# Replacements in a nanobody modelled against a STAS/SEC14 domain protein

The nanobody covered a patch on a STAS/SEC14 domain-containing protein from Mycobacteriaceae, made up of an exposed strand, the loops beside it and parts of the flanking helices. CDR3 lay along the strand, while CDR1 rested mainly against the loops. All structures and binding effects described here were predicted by computation, and none was measured in a laboratory.

Target sequence: MIEVLQDMPAGVAGIRVSGRVTANDFHQFTPALDRMLDTDEIRFVEVIGSDYEGFGPGGLLADVKQGFRTIKHLRGFKRTAVVTDKEWIGHTLHALAWMIPGEVALFGLDQIDAAKQWAAS

Starting nanobody: QVQLQESGGGLVQPGGSLRLSCAASGFTSRFLVMSWVRQAPGEGREWVSYINTSTGDTYYADSVKGRFTIARDNVKNTLYLLMDSLKSDDTAVYYCARGYSYYSRGRPKPGYDVWGQGTQVTVSS

Computed backbone of the complex, before any changes:
């Protein structure tokens, strides 16, 4: 499931990812994502809940397609905060950090307020 | 509520050693960056060392590399700074901080969201 977060600082967009992420979740999210990416300075918070289980039906294909859309907007990304308790996400981010444009930070689930402030700054 | 309390500071002669401790409470997340930051009299805060607790990676400022060692005991939830070969330039208030790691062009840097009260380290002959 993908949920758009409502209590973000000005200029910051946020989502929460939970359970299995399906093609239907991406389809329902795409209009909101397009609005988020329609700026020159993208400040983003992604909360990956402890109940995140990966991709459901069609989710992997939709995630690859969404990756291409995100790549088209990479020049606009200023700050991305990843908020999670999943250790493998932290290890993956450290391993791939050299490829990531803009500034990217990893926060624990008990640091969400710090993540919002950092992304907005 | 997250709290950090430093201890182990004191007066030491040049070339001496100290072990600082930082007791942490109220942490529920395993993704923590723990840092030591110092402030000399009349100066701004200067980053000393940090550890990424998810990867175990450690980082040191050039001014302390080879002399200081950072370590964490996850069971006791305690951060340590072993300081060897101390110099008068090391005189400062030493703060423990919780934070996060951020990457700019692939280079990790520490950020801070919770600070301790500080412990004084004085290196004087």
């Amino acid at each position: 499931m993908i949920e758009v977060l409502q209590d973000m600082p000005a200029g910051v967009a946020g989502i929460r990812v939970s359970g299995r992420v399906t093609a239907n979740d991406f389809h329902q999210f795409t209009p909101a994502l397009d609005r988020m990416l329609d700026t020159d300075e993208i400040r983003f918070v992604e909360v990956i809940g402890s109940d995140y289980e990966g991709f459901g039906p069609g989710g992997l294909l939709a995630d690859v397609k969404q990756g291409f859309r995100t790549i088209k907007h990479l020049r606009g990304f200023k700050r991305t905060a990843v908020v999670t308790d999943k250790e493998w996400i932290g290890h993956t981010l450290h391993a791939l950090a050299w490829m990531i444009p803009g500034e990217v930070a990893l926060f624990g689930l008990d640091q969400i307020d710090a993540a919002k402030q950092w992304a907005a700054s | 509520q997250v709290q950090l309390q430093e201890s182990g500071g004191g007066l030491v002669q040049p070339g001496g050693s100290l072990r600082l401790s930082c007791a942490a409470s109220g942490f529920t997340s395993r993704f923590l960056v723990m840092s030591w930051v110092r402030q000399a009299p009349g100066e701004g805060r200067e980053w000393v060392s940090y550890i990424n607790t998810s990867t175990g990676d450690t980082y040191y400022a050039d001014s302390v590399k080879g002399r200081f060692t950072i370590a964490r005991d996850n069971v006791k939830n305690t951060l340590y700074l072993l300081m060897d070969s101390l110099k008068s330039d090391d005189t400062a208030v030493y703060y423990c901080a919780r934070g996060y790691s951020y990457y700019s062009r692939g280079r990790p840097k520490p950020g801070y969201d919770v600070w301790g009260q500080g412990t004084q380290v004085t290196v004087s002959s």

Residues are numbered sequentially along each chain, without an antibody numbering scheme, and belong to the nanobody unless marked as the target's. Each mutant was made from, and compared with, the best design up to that point, called the reference.

1. F31N replaced a CDR1 phenylalanine that lay against target T84, D85, K86, E87, G90 and L106. The mutant scored above the starting design and became the reference. N31 kept the contact with target L106 and hydrogen-bonded to the backbone of target T84. A small polar side chain probably suited this largely charged rim better than an aromatic ring.

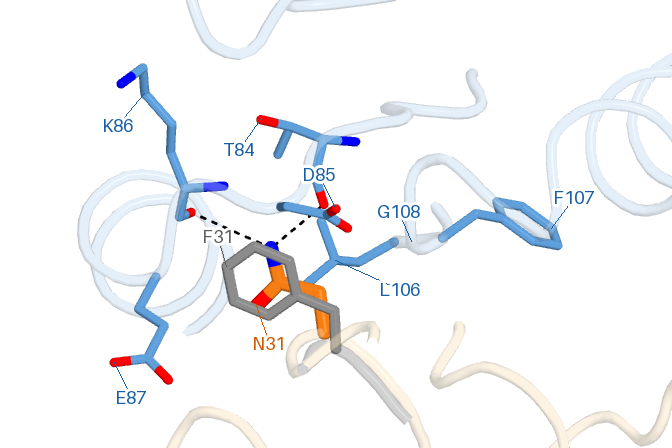
F31N beside target T84, D85, E87 and L106, with the old side chain gray, the new one orange and target residues blue. Each close-up shows one of several predicted models, with close polar atoms joined by dashes; the text counts only contacts that most of the models share.

2. Y103I removed a CDR3 tyrosine that hydrogen-bonded to target H94, touched target H94 and A97, and paired its backbone with target V104. This was a predicted loss and was not kept. Isoleucine preserved the pairing and also reached target L93 and L106, but could not bond to the histidine. Although N52 took up such a bond, S104 lost its own to target E103, and Y102 left target A105. The added nonpolar contact apparently did not make up for these changes.

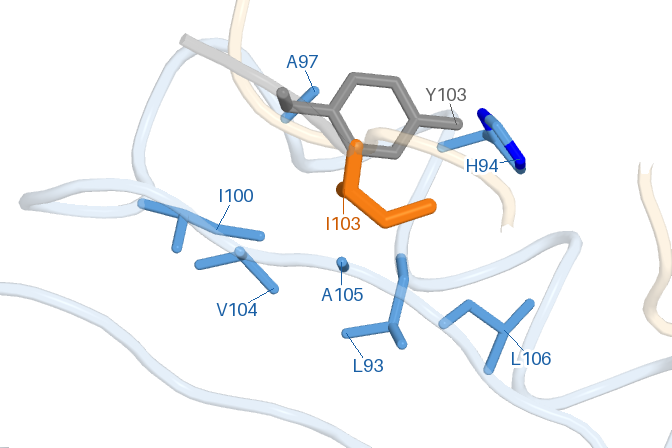
Y103I among target L93, H94, A97, V104 and L106.

3. Y100F deleted the hydroxyl from a CDR3 ring that rested on target F107 and W118. The mutant scored about level with the reference, which stayed in place. Phenylalanine met the same aromatic partners, suggesting that the ring mattered more than its hydroxyl.

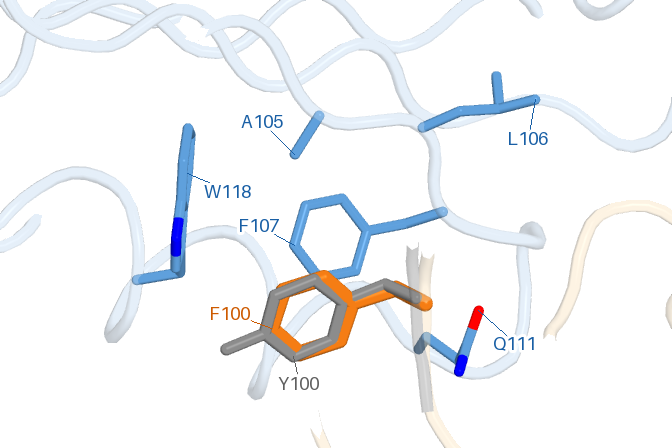
Y100F next to target F107 and W118.

4. S101E altered a CDR3 residue whose backbone paired with target L106. The mutant was predicted to bind more tightly, and E101 was carried forward. The pairing persisted and S29 gained a contact with target G108, but the glutamate side chain found no steady partner, so the contacts did not clearly explain the gain.

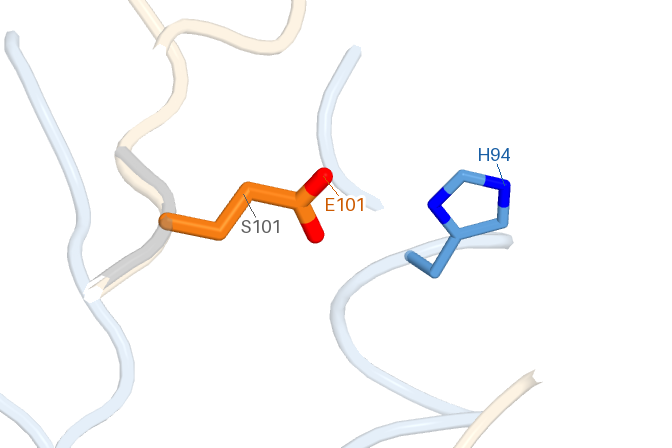
S101E shown with target H94.

5. Y100K and E101F together replaced the ring on target F107 and W118 and the glutamate whose backbone paired with target L106. A large predicted loss followed, and both were discarded. The mutant could not be placed reliably on the target. Putting a charge against the aromatic patch was a plausible cause, though E101F may also have contributed.

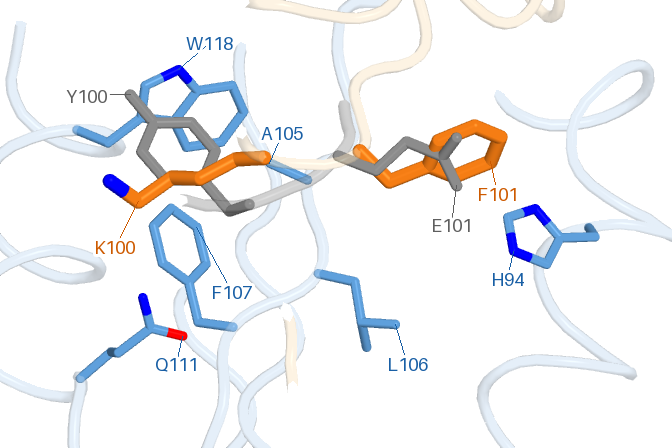
Y100K and E101F with target H94, L106, F107 and W118.

6. G99M added a long side chain to a CDR3 glycine whose backbone hydrogen-bonded to target Q111. It scored far below the reference and was dropped. No dependable model of the complex emerged, possibly because methionine had no room or distorted the loop.

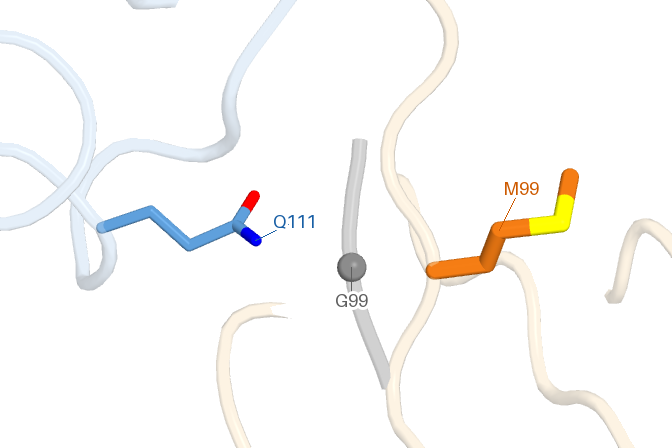
G99M beside target Q111.

7. S29D was combined with E101G. In CDR1, S29 had hydrogen-bonded to target D85 and D110 and touched target G108, while E101 had paired with the backbone of target L106. The combination was expected to hurt greatly and was not retained. G101 still made the pairing, but D29 had no lasting contact, and T28 lost its backbone bond to target D110. Repulsion from the target's aspartates seemed likely, although extra flexibility at G101 could not be excluded.

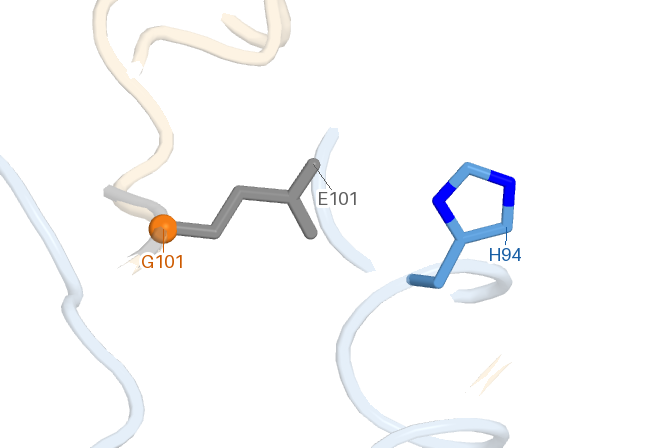
E101G shown with target H94.

8. L32Y changed a CDR1 leucine with no stable contact, and Y102W enlarged a CDR3 ring lying on target E103, A105 and W118. The mutant was superior by the score and became the reference. W102 kept the same partners, Y32 grazed target Q111, and D113 settled against that glutamine too, while T55 lost contact with target H91. The broader indole may have covered its site better, but neither replacement could be credited alone.

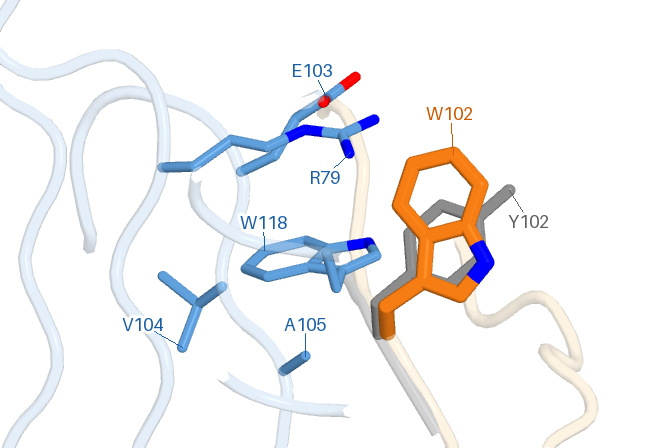
Y102W against target E103, A105 and W118.

9. G99A added just a methyl group to the glycine bonded to target Q111. The mutant was predicted to bind far more weakly and was set aside. That backbone bond survived, but S29 lost its bond to the backbone of target L109. Together with G99M, this suggested that position 99 needed either the small size of glycine or a backbone shape that glycine adopts most easily.

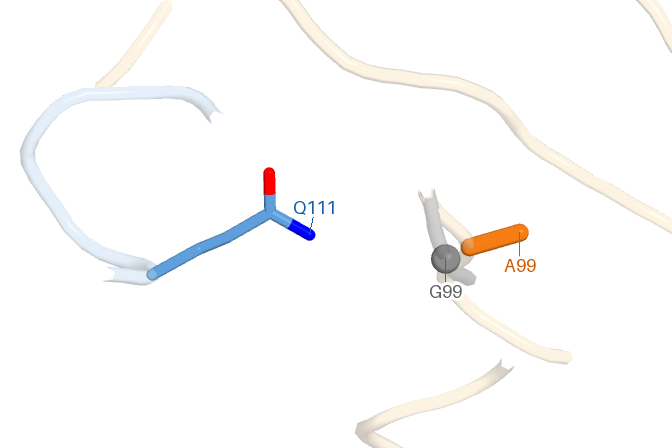
G99A beside target Q111.

10. G106F placed a ring on a CDR3 glycine that only brushed target W98. It was inferior by the score, and glycine was kept. F106 made no persistent contact, so it probably exposed a hydrophobic group or constrained the loop for no return.

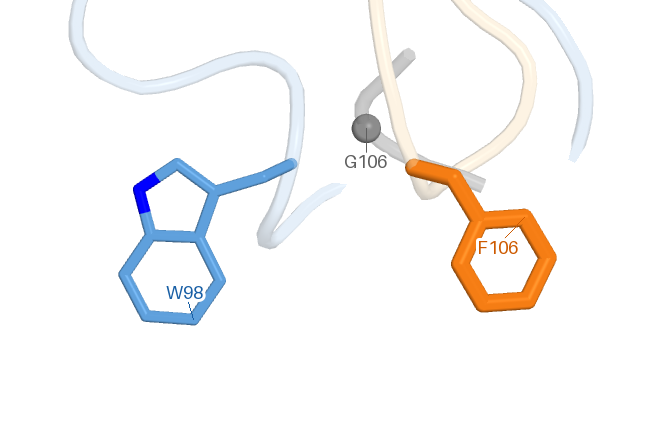
G106F near target W98.

11. S29K was paired with Y100I. By now S29 bonded to target D85 and D110 and to the backbone of target L109 and D110, while Y100 still lay on target F107 and W118. The predicted loss was large, and the reference stood. The model gave no trustworthy arrangement of the complex. Lysine may have been too long for the serine's niche despite its complementary charge, and isoleucine lacked a flat ring, but these effects were not separable.

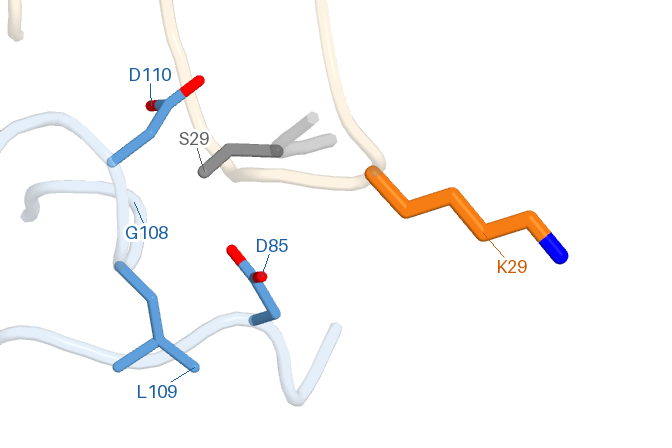
S29K laid onto the earlier design's pose, with target D85, G108, L109 and D110.

12. N31T exchanged an asparagine that bonded to the backbones of target T84 and G108 and touched target D85 and L106. Predicted binding was essentially unchanged, so N31 remained. Threonine made both bonds and lay against target L106, F107 and G108, consistent with either small polar residue serving here.

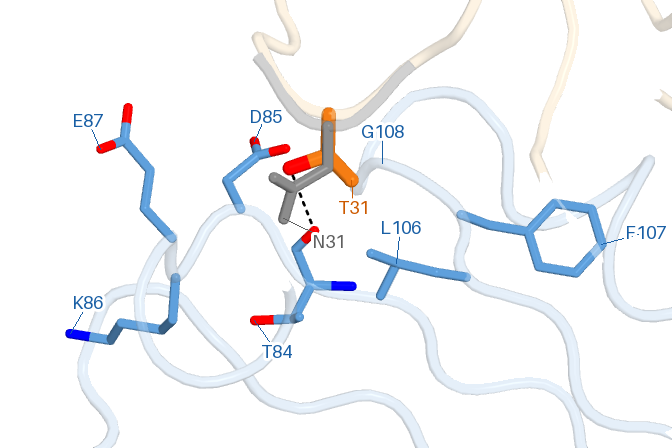
N31T among target T84, D85, L106, F107 and G108.

13. R30H replaced a CDR1 arginine that, in the reference, only skimmed target D85 and E87. The outcome was neutral by the score, and R30 was retained. Histidine rested on target D85, a contact that apparently added little.

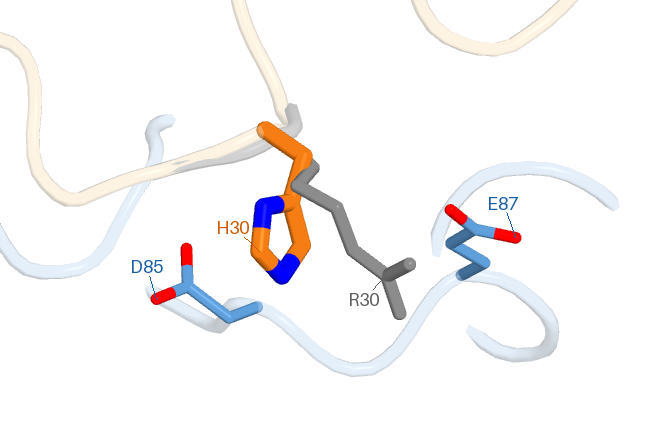
R30H near target D85 and E87.

14. R30K and Y100S changed that same lightly engaged arginine and the ring on target F107 and W118. The mutant scored far below the reference and was not adopted. Its position on the target was too uncertain for contacts to be read. Since position 30 had tolerated histidine, loss of the ring was the likelier cause, though Y100S was not tested alone.

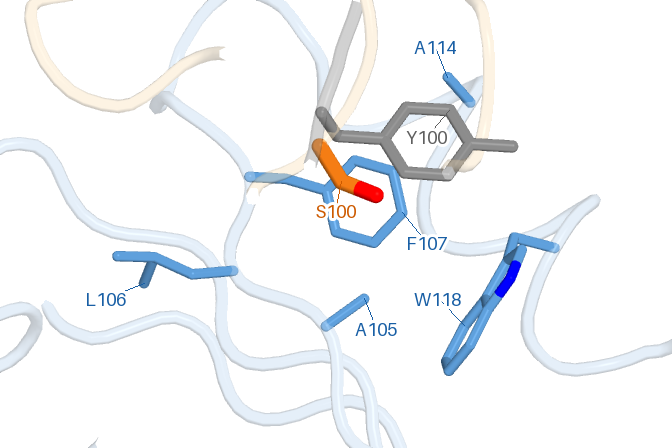
Y100S with target F107, A114 and W118.

15. D57Q removed the charge from a CDR2 residue in marginal contact with target H94. It was expected neither to help nor to hurt, and the reference was unchanged. Q57 did not engage the target steadily, suggesting that this position lay outside the working interface.

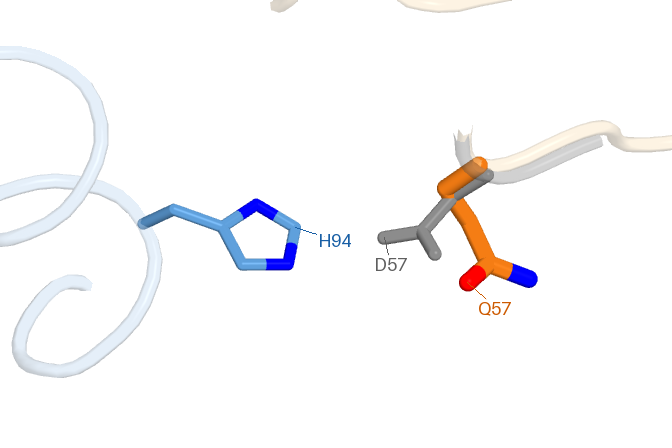
D57Q near target H94.

16. S29W and W102H replaced the serine bonded to target D85, L109 and D110 and the indole on target E103, A105 and W118. Much weaker binding was predicted, and neither was kept. W29 merely grazed target E87, T28 lost its bonds to target D110, and N31 left target D85, although Y32 gained contacts with target G108 and D110. H102 stayed on target A105 and W118 and hydrogen-bonded to the latter, but no longer touched target E103. Bulk at position 29 probably displaced CDR1, and the smaller ring at 102 may have added to the loss.

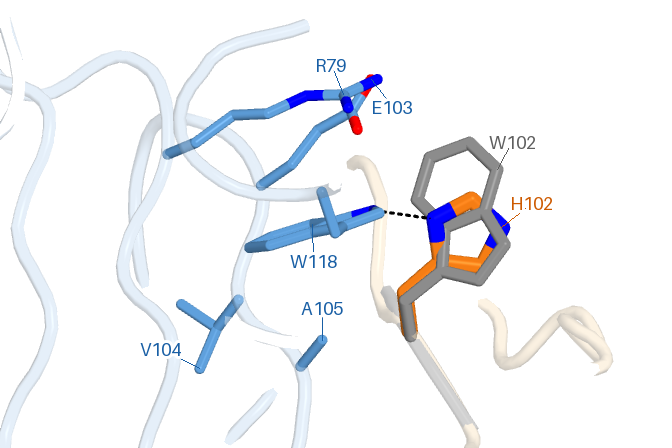
W102H with target E103, A105 and W118.

The best design of the series was mutant 8, which carried F31N, L32Y, S101E and Y102W. It scored far above the starting nanobody, and its interface was predicted with moderate confidence.

Final nanobody: QVQLQESGGGLVQPGGSLRLSCAASGFTSRNYVMSWVRQAPGEGREWVSYINTSTGDTYYADSVKGRFTIARDNVKNTLYLLMDSLKSDDTAVYYCARGYEWYSRGRPKPGYDVWGQGTQVTVSS

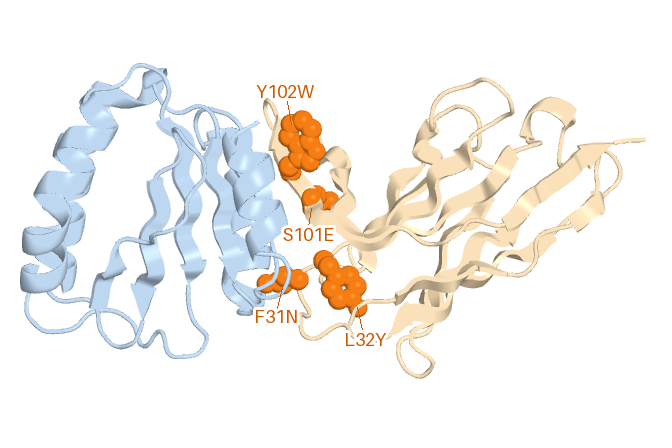
The whole final complex, with the target pale blue, the nanobody pale orange and the side chains that differ from the start as orange spheres.

The predictions favored a CDR3 that paired with the target strand, joining the backbones of positions 101 and 103 to target L106 and V104, with aromatic side chains alongside. Tyrosine or phenylalanine at 100 covered target F107 and W118, and tyrosine at 103 offered target H94 both a ring and a hydrogen bond. Tryptophan at 102 was favored jointly with Y32, and glutamate was preferred to serine at 101 for no evident reason. In CDR1, the predictions favored small hydrogen-bonding residues: serine at 29, between target D85 and D110, and asparagine or threonine at 31, facing the backbone of target T84. T28 and R98 also held target D110, S104 bonded to target E103 and D113 to target Q111, but these positions were not varied.

The predictions argued against replacing glycine at 99, even with alanine, and against phenylalanine at 31 or 106 and isoleucine at 103. Every mutant with a charged or bulky residue at 29, or without a ring at 100, scored far lower, though each carried a second replacement. Positions 30 and 57 each accepted a polar substitute with little predicted effect.